# Designing a minibinder against RutB

The target is the bacterial peroxyureidoacrylate/ureidoacrylate amidohydrolase RutB.

Target sequence: MADTLTLDPTTTALVLIEFQNEFTSDGGVLHDAVAEVMDKTGMLANTVALVDRARAAGVTIMHAPITFAAGYGELTRHPYGILKGVVDGNAFVKDSWGATIVDDLTPADGDIVVEGKRGLDTFASTNLDFILRSKGITTIILAGFLTNCCVESTMRSGYENGYRVITLTDCTAATSVAEHDNAISFDYPMFSEPVESTAVLSAL

Starting binder, 69 residues: RRRRPLSEQQTRNKLGFLNWLEEQVDENAGTPAGRNALRAFRRSARGFQETLPEDSPEYREVARRLRRR

Computed backbone of the complex, before any changes:
Amino acid sequence: MADTLTLDPTTTALVLIEFQNEFTSDGGVLHDAVAEVMDKTGMLANTVALVDRARAAGVTIMHAPITFAAGYGELTRHPYGILKGVVDGNAFVKDSWGATIVDDLTPADGDIVVEGKRGLDTFASTNLDFILRSKGITTIILAGFLTNCCVESTMRSGYENGYRVITLTDCTAATSVAEHDNAISFDYPMFSEPVESTAVLSAL
Amino acid sequence: RRRRPLSEQQTRNKLGFLNWLEEQVDENAGTPAGRNALRAFRRSARGFQETLPEDSPEYREVARRLRRR
């Protein structure tokens, strides 16, 4: 599978979902929850190595940070599930350090920062689909947080919107190894071509 | 490993998220989901504790909650 991946960089985007300090960095609200999987996969270093090569090859680099106004007025008055955890942790507040993209992946000139992400699916509420269609992108490569939440939601929507979806199994993290492995084993093959980052590097 | 101290706001934020995790434990008590939530609570609480000064009230609170669970 790894050595036979075919990509056209000019119609491909790498979508970096929520590489923000709240997840990636000491002091981040959710960092302790994802650190084990980040360490086991090497996902941050793998993503950094991939981004530079992908950009040089002509792949469109897109960051999809999640942010909220202070007070979370964009959400239902009665949040539940993971977004209640975000509210209770005061996570991803606009202009906070926690909402800032991690230094290791600071957007380069020409990279795109997707606007409007207020929920788990990167397509909902955002300008992602408009940008992809405007640039003739037909293939999206997904990385980020969480394997079984925002990455998975985005994968499912991308598939249903007609994109070729590639998921980077060593560039995602979840709150446990079991959750991470389960999503990759059972969900990802239904809606994407799951690969390791080295398969993409070989195809560039 | 000893880290740089968190700001007061960062500490409150981590406590808020930890509270949500503990709610998941209580809401799912006696089930496999509750046992999974407990593992997640313990991982996050221990990681957070490592960022706190050992003489802080927050360190003592996190330690107490870990012992209770």

Nothing here comes from a binding experiment: every structure and outcome is computed.

## Step 1: W20->K

W20, in the binder's first helix, lies against the target's G81, I82, K84, G85 and D88, and hydrogen-bonds to the G81 backbone. With W20->K, predicted binding weakens sharply.

The binder no longer settles into a reliable pose. A thin, charged lysine probably cannot replace a broad ring on this glycine-containing surface. The starting design remains the running best.

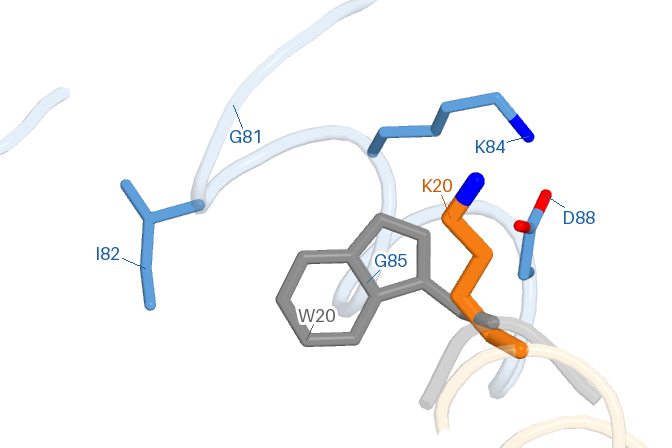
W20->K by the target's G81, I82, K84, G85 and D88, with the old side chain gray, the new one orange and target residues blue. The close-ups each come from a single predicted structure, whose polar contacts are dashed; the discussion ignores those that don't recur across predictions.

## Step 2: E23->D

Further along helix 1, E23 forms a salt bridge with the target's K84 but sits near the like-charged D88. The predicted effect of E23->D is neutral.

The shorter aspartate loses the bridge and stays near D88, suggesting the bridge adds little. The swap is dropped.

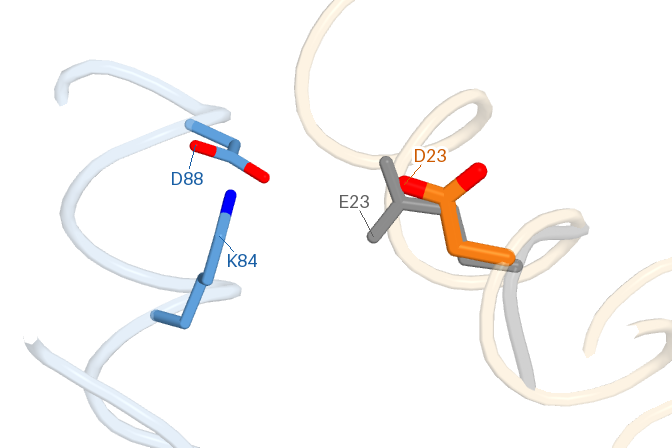
E23->D beside the target's K84 and D88.

## Step 3: R3->E, N13->Q, K14->R, R43->F

The binder's loop residue R3 pairs with the target's D26. In helix 1, N13 touches target V29, G89 and N90, while K14 meets G27, G28 and D32. R43, in helix 2, reaches target T175 and S176. With all four swaps, expected affinity is about the same.

E3 loses contact, Q13 adds a hydrogen bond to target E22, R14 keeps only the D32 bridge, and F43 rests on target E36. Gains and losses may cancel, and none of the swaps is kept.

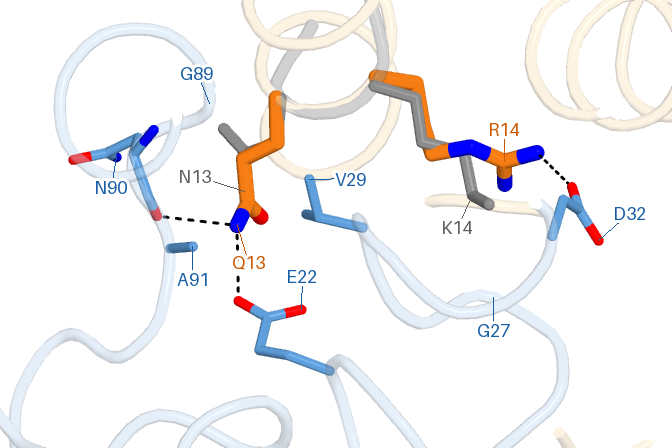
N13->Q and K14->R near the target's E22, V29, D32 and N90.

## Step 4: Q10->R

Q10, in helix 1, only grazes the target's G27 and W97. When Q10->R is applied, modelled binding strengthens.

Arginine forms a salt bridge with target E22, hydrogen-bonds to the G27 backbone and lies against W97. Its length and flat, charged tip likely suit this mix of acid, backbone and aromatic ring. Elsewhere, binder R43 now pairs with target E36. This design becomes the running best.

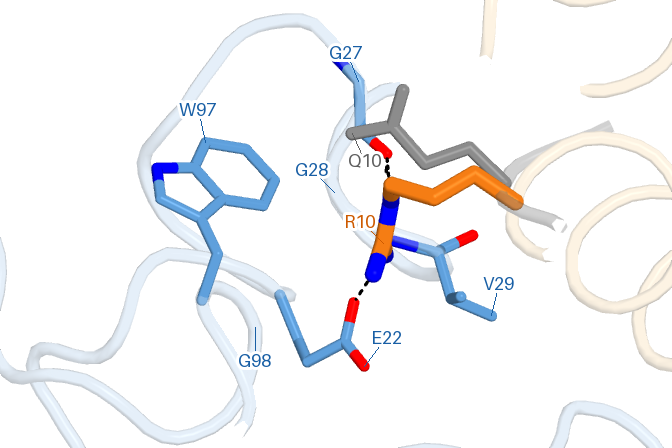
Q10->R among the target's E22, G27 and W97.

## Step 5: R43->A

R43 now leans on the target's E36 and forms a salt bridge with it. Judged against the running best, R43->A is predicted to be neutral.

Alanine merely brushes target D32, so the bridge appears dispensable. R43 stays for now.

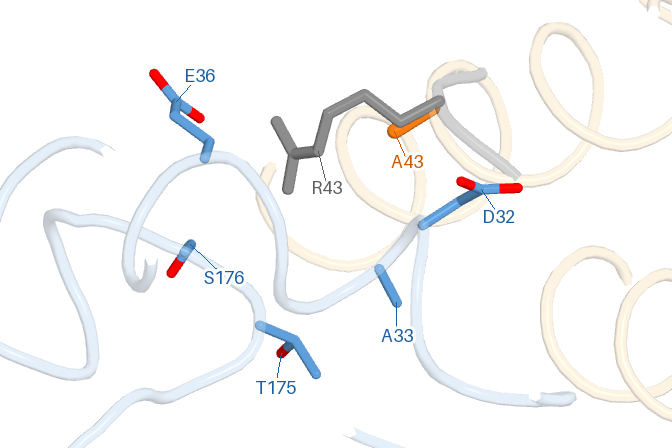
R43->A near the target's D32 and E36.

## Step 6: F17->Y, W20->L, A40->V, R43->G

F17, in helix 1, rests on the target's V29, L30 and G85, beside the patch W20 covers. In helix 2, A40 skims target A33 and T175, and R43 pairs with E36. Once these swaps are in, predicted affinity is far lower.

No dependable pose emerges, and the set is discarded. Losing W20 is a plausible cause given step 1, though a bulkier valine or helix-loosening glycine could contribute.

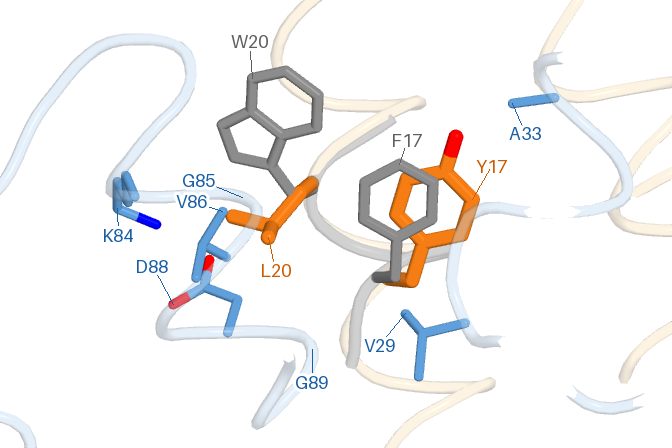
F17->Y and W20->L, overlaid on the earlier design's pose, near the target's V29, K84, G85 and D88.

## Step 7: N36->S

The binder's N36, in helix 2, sits against the target's S176 and E179. With N36->S, predicted binding holds steady.

Serine hydrogen-bonds to both, apparently an even trade for the larger side chain's contact. The running best is unchanged.

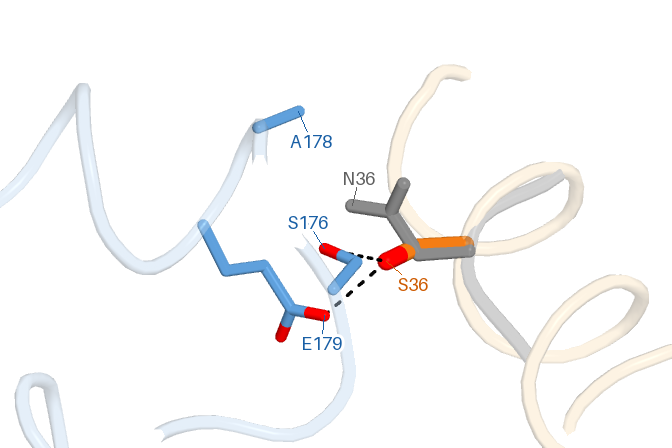
N36->S beside the target's S176 and E179.

## Step 8: E23->R

E23 is attracted by the target's K84 and repelled by its D88. The computed effect of reversing that charge is neutral.

Arginine bridges to D88 but now sits near K84, and binder W20 loses some contact with target G81. Either charge finds both a partner and an opponent here, which may explain the tie. E23 stays.

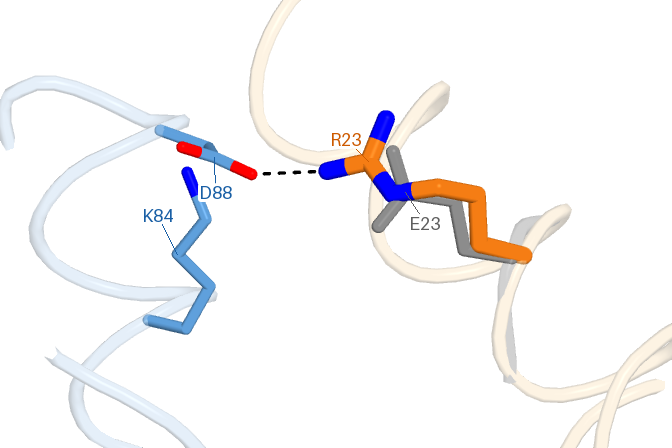
E23->R beside the target's K84 and D88.

## Step 9: A40->G

A40 makes only light contact with the target's A33 and T175. With A40->G in the sequence, expected affinity is lower.

Glycine makes no lasting contact, and binder R43 loses target E36. Step 5 suggests that loss is cheap, so the likelier cost is a floppier helix or the missing methyl group. Alanine stays.

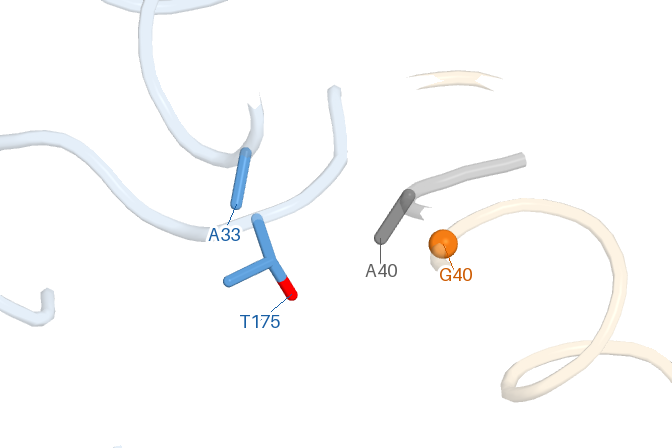
A40->G near the target's A33 and T175.

## Step 10: F17->Y

F17 covers the target's V29, L30 and G85. When F17->Y is applied alone, modelled binding is essentially unchanged.

Tyrosine covers the same residues, so its hydroxyl seems tolerated and is unlikely to explain step 6 by itself. The swap is not kept.

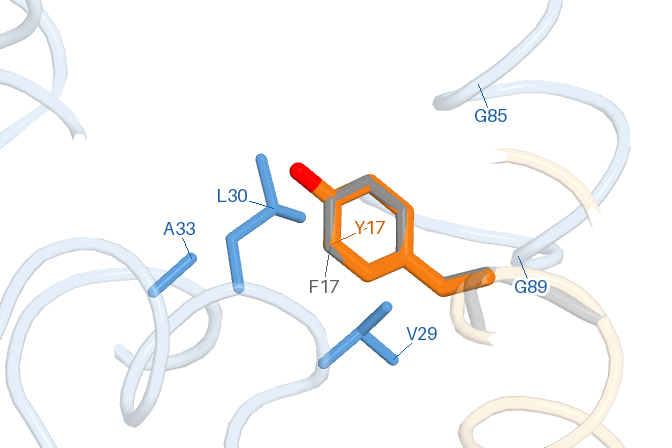
F17->Y against the target's V29, L30 and G85.

## Step 11: N13->T, F17->W, E23->Q, A40->K

N13 touches the target's G89 and hydrogen-bonds to N90. F17 covers the target's V29 patch, E23 pairs with K84, and A40 skims A33 and T175. The predicted effect is a large reduction in binding.

T13 retains only contact with N90, Q23 loses its bridge, and W17 meets the same residues as before. K40 gains target T175 and E179, while binder N36 loses E179. These contacts reveal no single culprit, and the set is rejected.

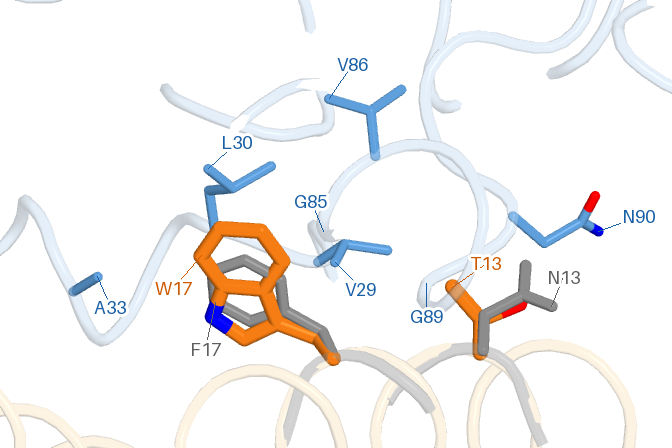
F17->W and N13->T near the target's V29, L30, G85 and N90.

## Step 12: R3->E, R10->S, N13->R, R39->W

R3 pairs with the target's D26 and D32, R10 engages E22, G27 and W97, and N13 meets G89 and N90. R39, in helix 2, bridges to target E36. Once all four are swapped, computed affinity is much lower.

E3 and S10 lose touch with the target, although R13 picks up E22 and W39 contacts E36 and S176. Losing R10 is a natural suspect after step 4, but it is not isolated here. The running best stands.

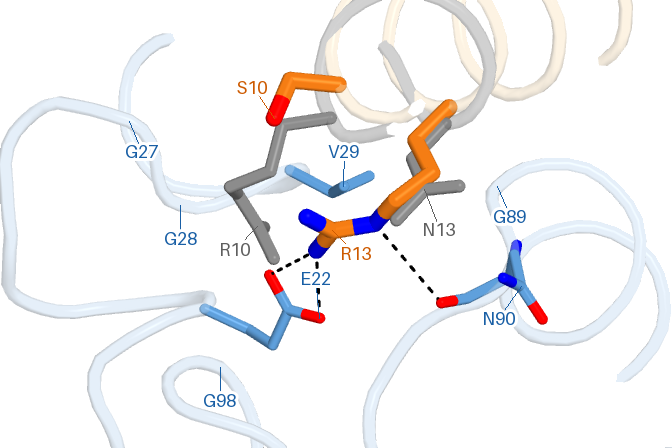
N13->R and R10->S near the target's E22, G27 and N90.

## Step 13: K14->S, N36->S, R43->F, R67->A

K14 touches the target's G27 and V29, hydrogen-bonds to the G28 backbone and pairs with D32. N36 meets target S176 and E179, R43 meets E36, and R67, in helix 3, has no regular partner. With these swaps, predicted binding stays about level.

S14 only brushes V29, S36 hydrogen-bonds to S176, F43 leans on E36, and A67 remains out of contact. K14 seems less important than its contacts suggest. Nothing carries forward.

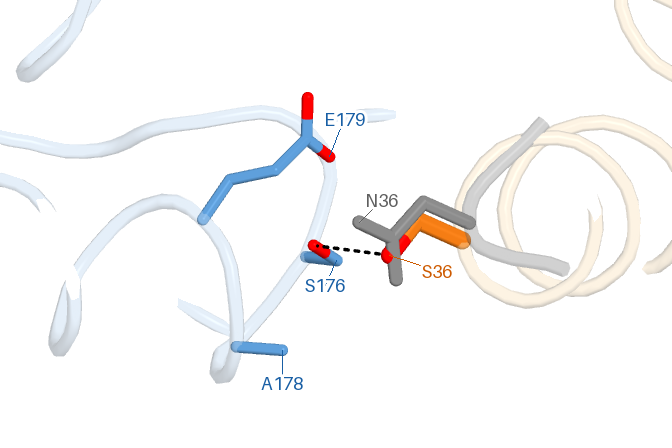
N36->S by the target's S176, A178 and E179.

## Step 14: R10->K, F17->W, R43->Y, G47->P

R10 engages the target's E22, G27 and W97, F17 covers the V29 patch, and R43 pairs with E36. G47, in helix 2, grazes target D32. The modelled effect is a steep drop in binding.

K10 keeps only W97. W17 retains the old ring's partners, Y43 rests on E36, and P47 presses against D32. Lysine's lost polar contacts, tryptophan's bulk or proline's strain on the helix could each be responsible. All are dropped.

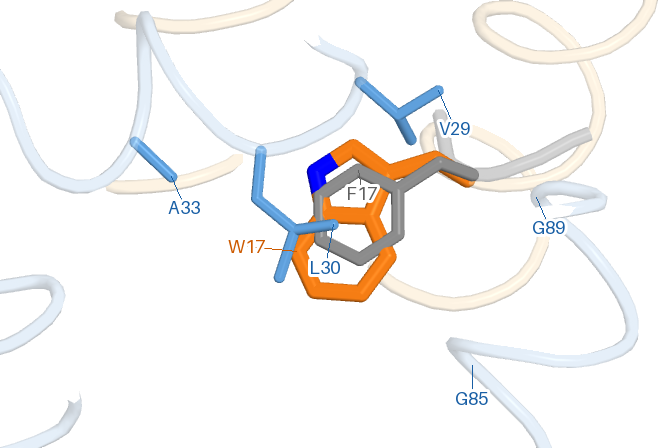
F17->W against the target's V29, L30 and G85.

## Step 15: R39->F

R39 forms a salt bridge with the target's E36. With R39->F in place, expected affinity is about the same.

Phenylalanine finds no stable partner, again suggesting that pairing with E36 is worth little. The swap is set aside.

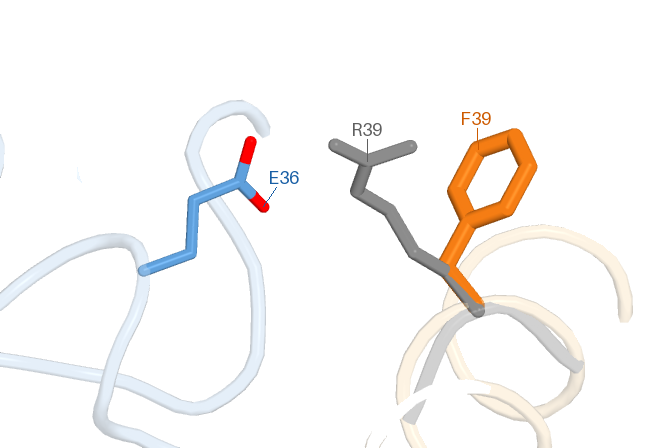
R39->F near the target's E36.

## Step 16: N13->S

N13 lies against the target's G89 and N90, hydrogen-bonding to the latter. When N13->S is applied, predicted binding hardly moves.

Serine bonds to the G89 backbone instead, perhaps replacing one polar contact with a comparable one. N13 stays.

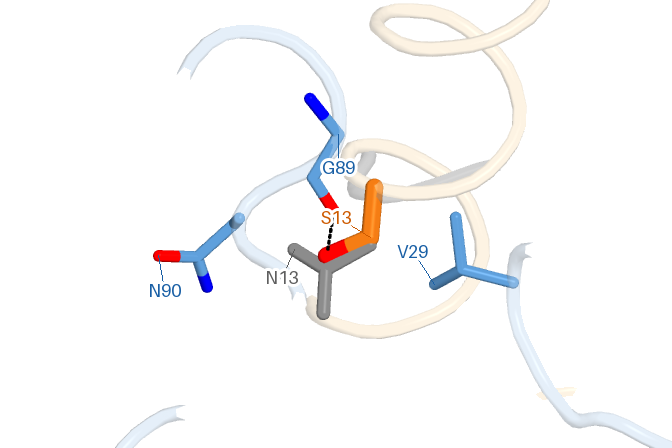
N13->S beside the target's G89 and N90.

## Step 17: N36->S, R39->Q, R43->A, F48->L

All four positions lie in helix 2. N36 touches the target's S176 and E179, R39 and R43 pair with E36, and F48 grazes D32. The predicted effect on binding is an improvement.

S36 hydrogen-bonds to S176 and rests against E179. Q39 only skims S176, as A43 and L48 do D32. These contacts don't explain the gain, and N36->S and R43->A were each neutral alone. All four enter the running best together.

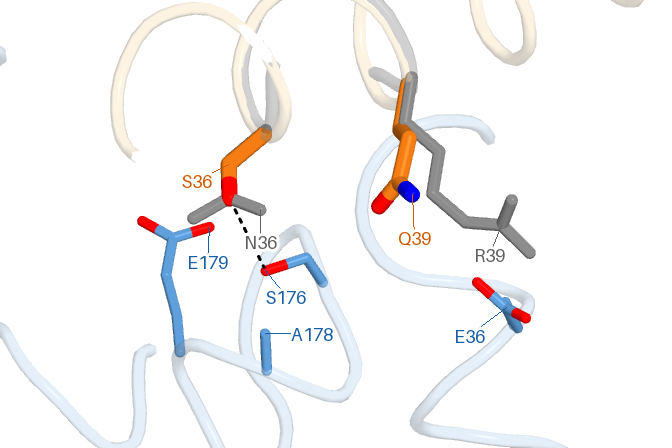
N36->S and R39->Q near the target's E36, S176 and E179.

## Step 18: K14->L

K14 hydrogen-bonds to the target's G28 backbone and pairs with D32. Once K14->L is in the sequence, computed affinity is roughly unchanged.

Leucine settles against target V29, while binder R3 loses target D26 and binder S36 loses E179. New hydrophobic contact may offset the losses. K14 stays.

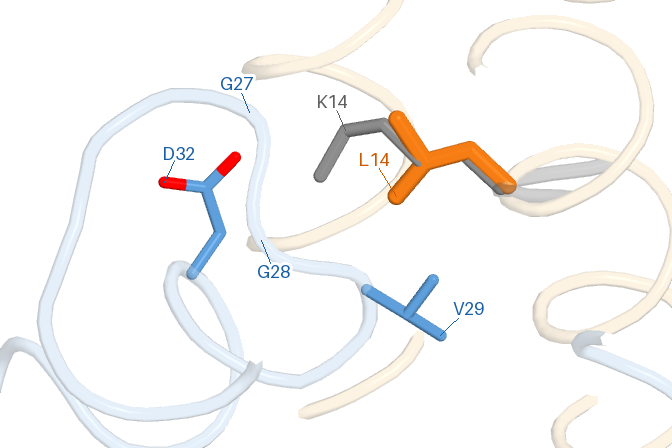
K14->L near the target's G28, V29 and D32.

## What RutB wants from a binder

The best design comes from step 17 and carries Q10->R, N36->S, R39->Q, R43->A and F48->L. It has a confidently modelled interface and is predicted to bind far better than the start.

Final sequence: RRRRPLSEQRTRNKLGFLNWLEEQVDENAGTPAGRSALQAFRASARGLQETLPEDSPEYREVARRLRRR

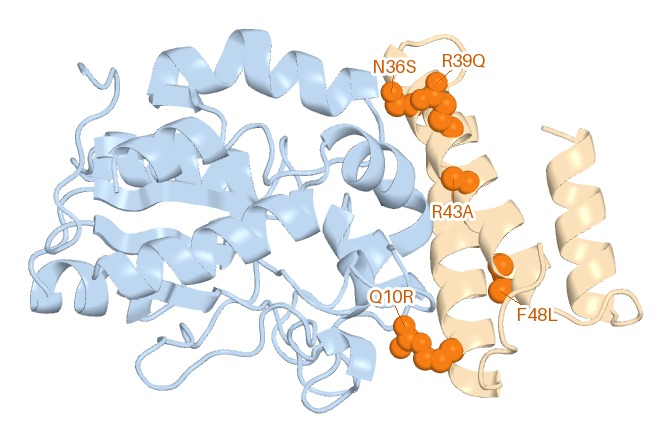
The final complex, with the target pale blue, the binder pale orange and side chains that differ from the start as orange spheres.

The predictions favor an interface carried by helix 1: arginine at 10 for the target's E22, G27 and W97, phenylalanine or tyrosine at 17 over V29, L30 and G85, and tryptophan at 20 across the surface from G81 to D88. Binder positions 13, 14 and 23 are more forgiving.

In helix 2, they favor alanine at 40 and the combination of S36, Q39, A43 and L48, with no need for salt bridges to the target's E36.

They argue against lysine at 20 and glycine at 40. Other replacements of W20, any replacement of R10, tryptophan at 17 and proline at 47 also call for caution, though these appear only within combined swaps predicted to bind far worse.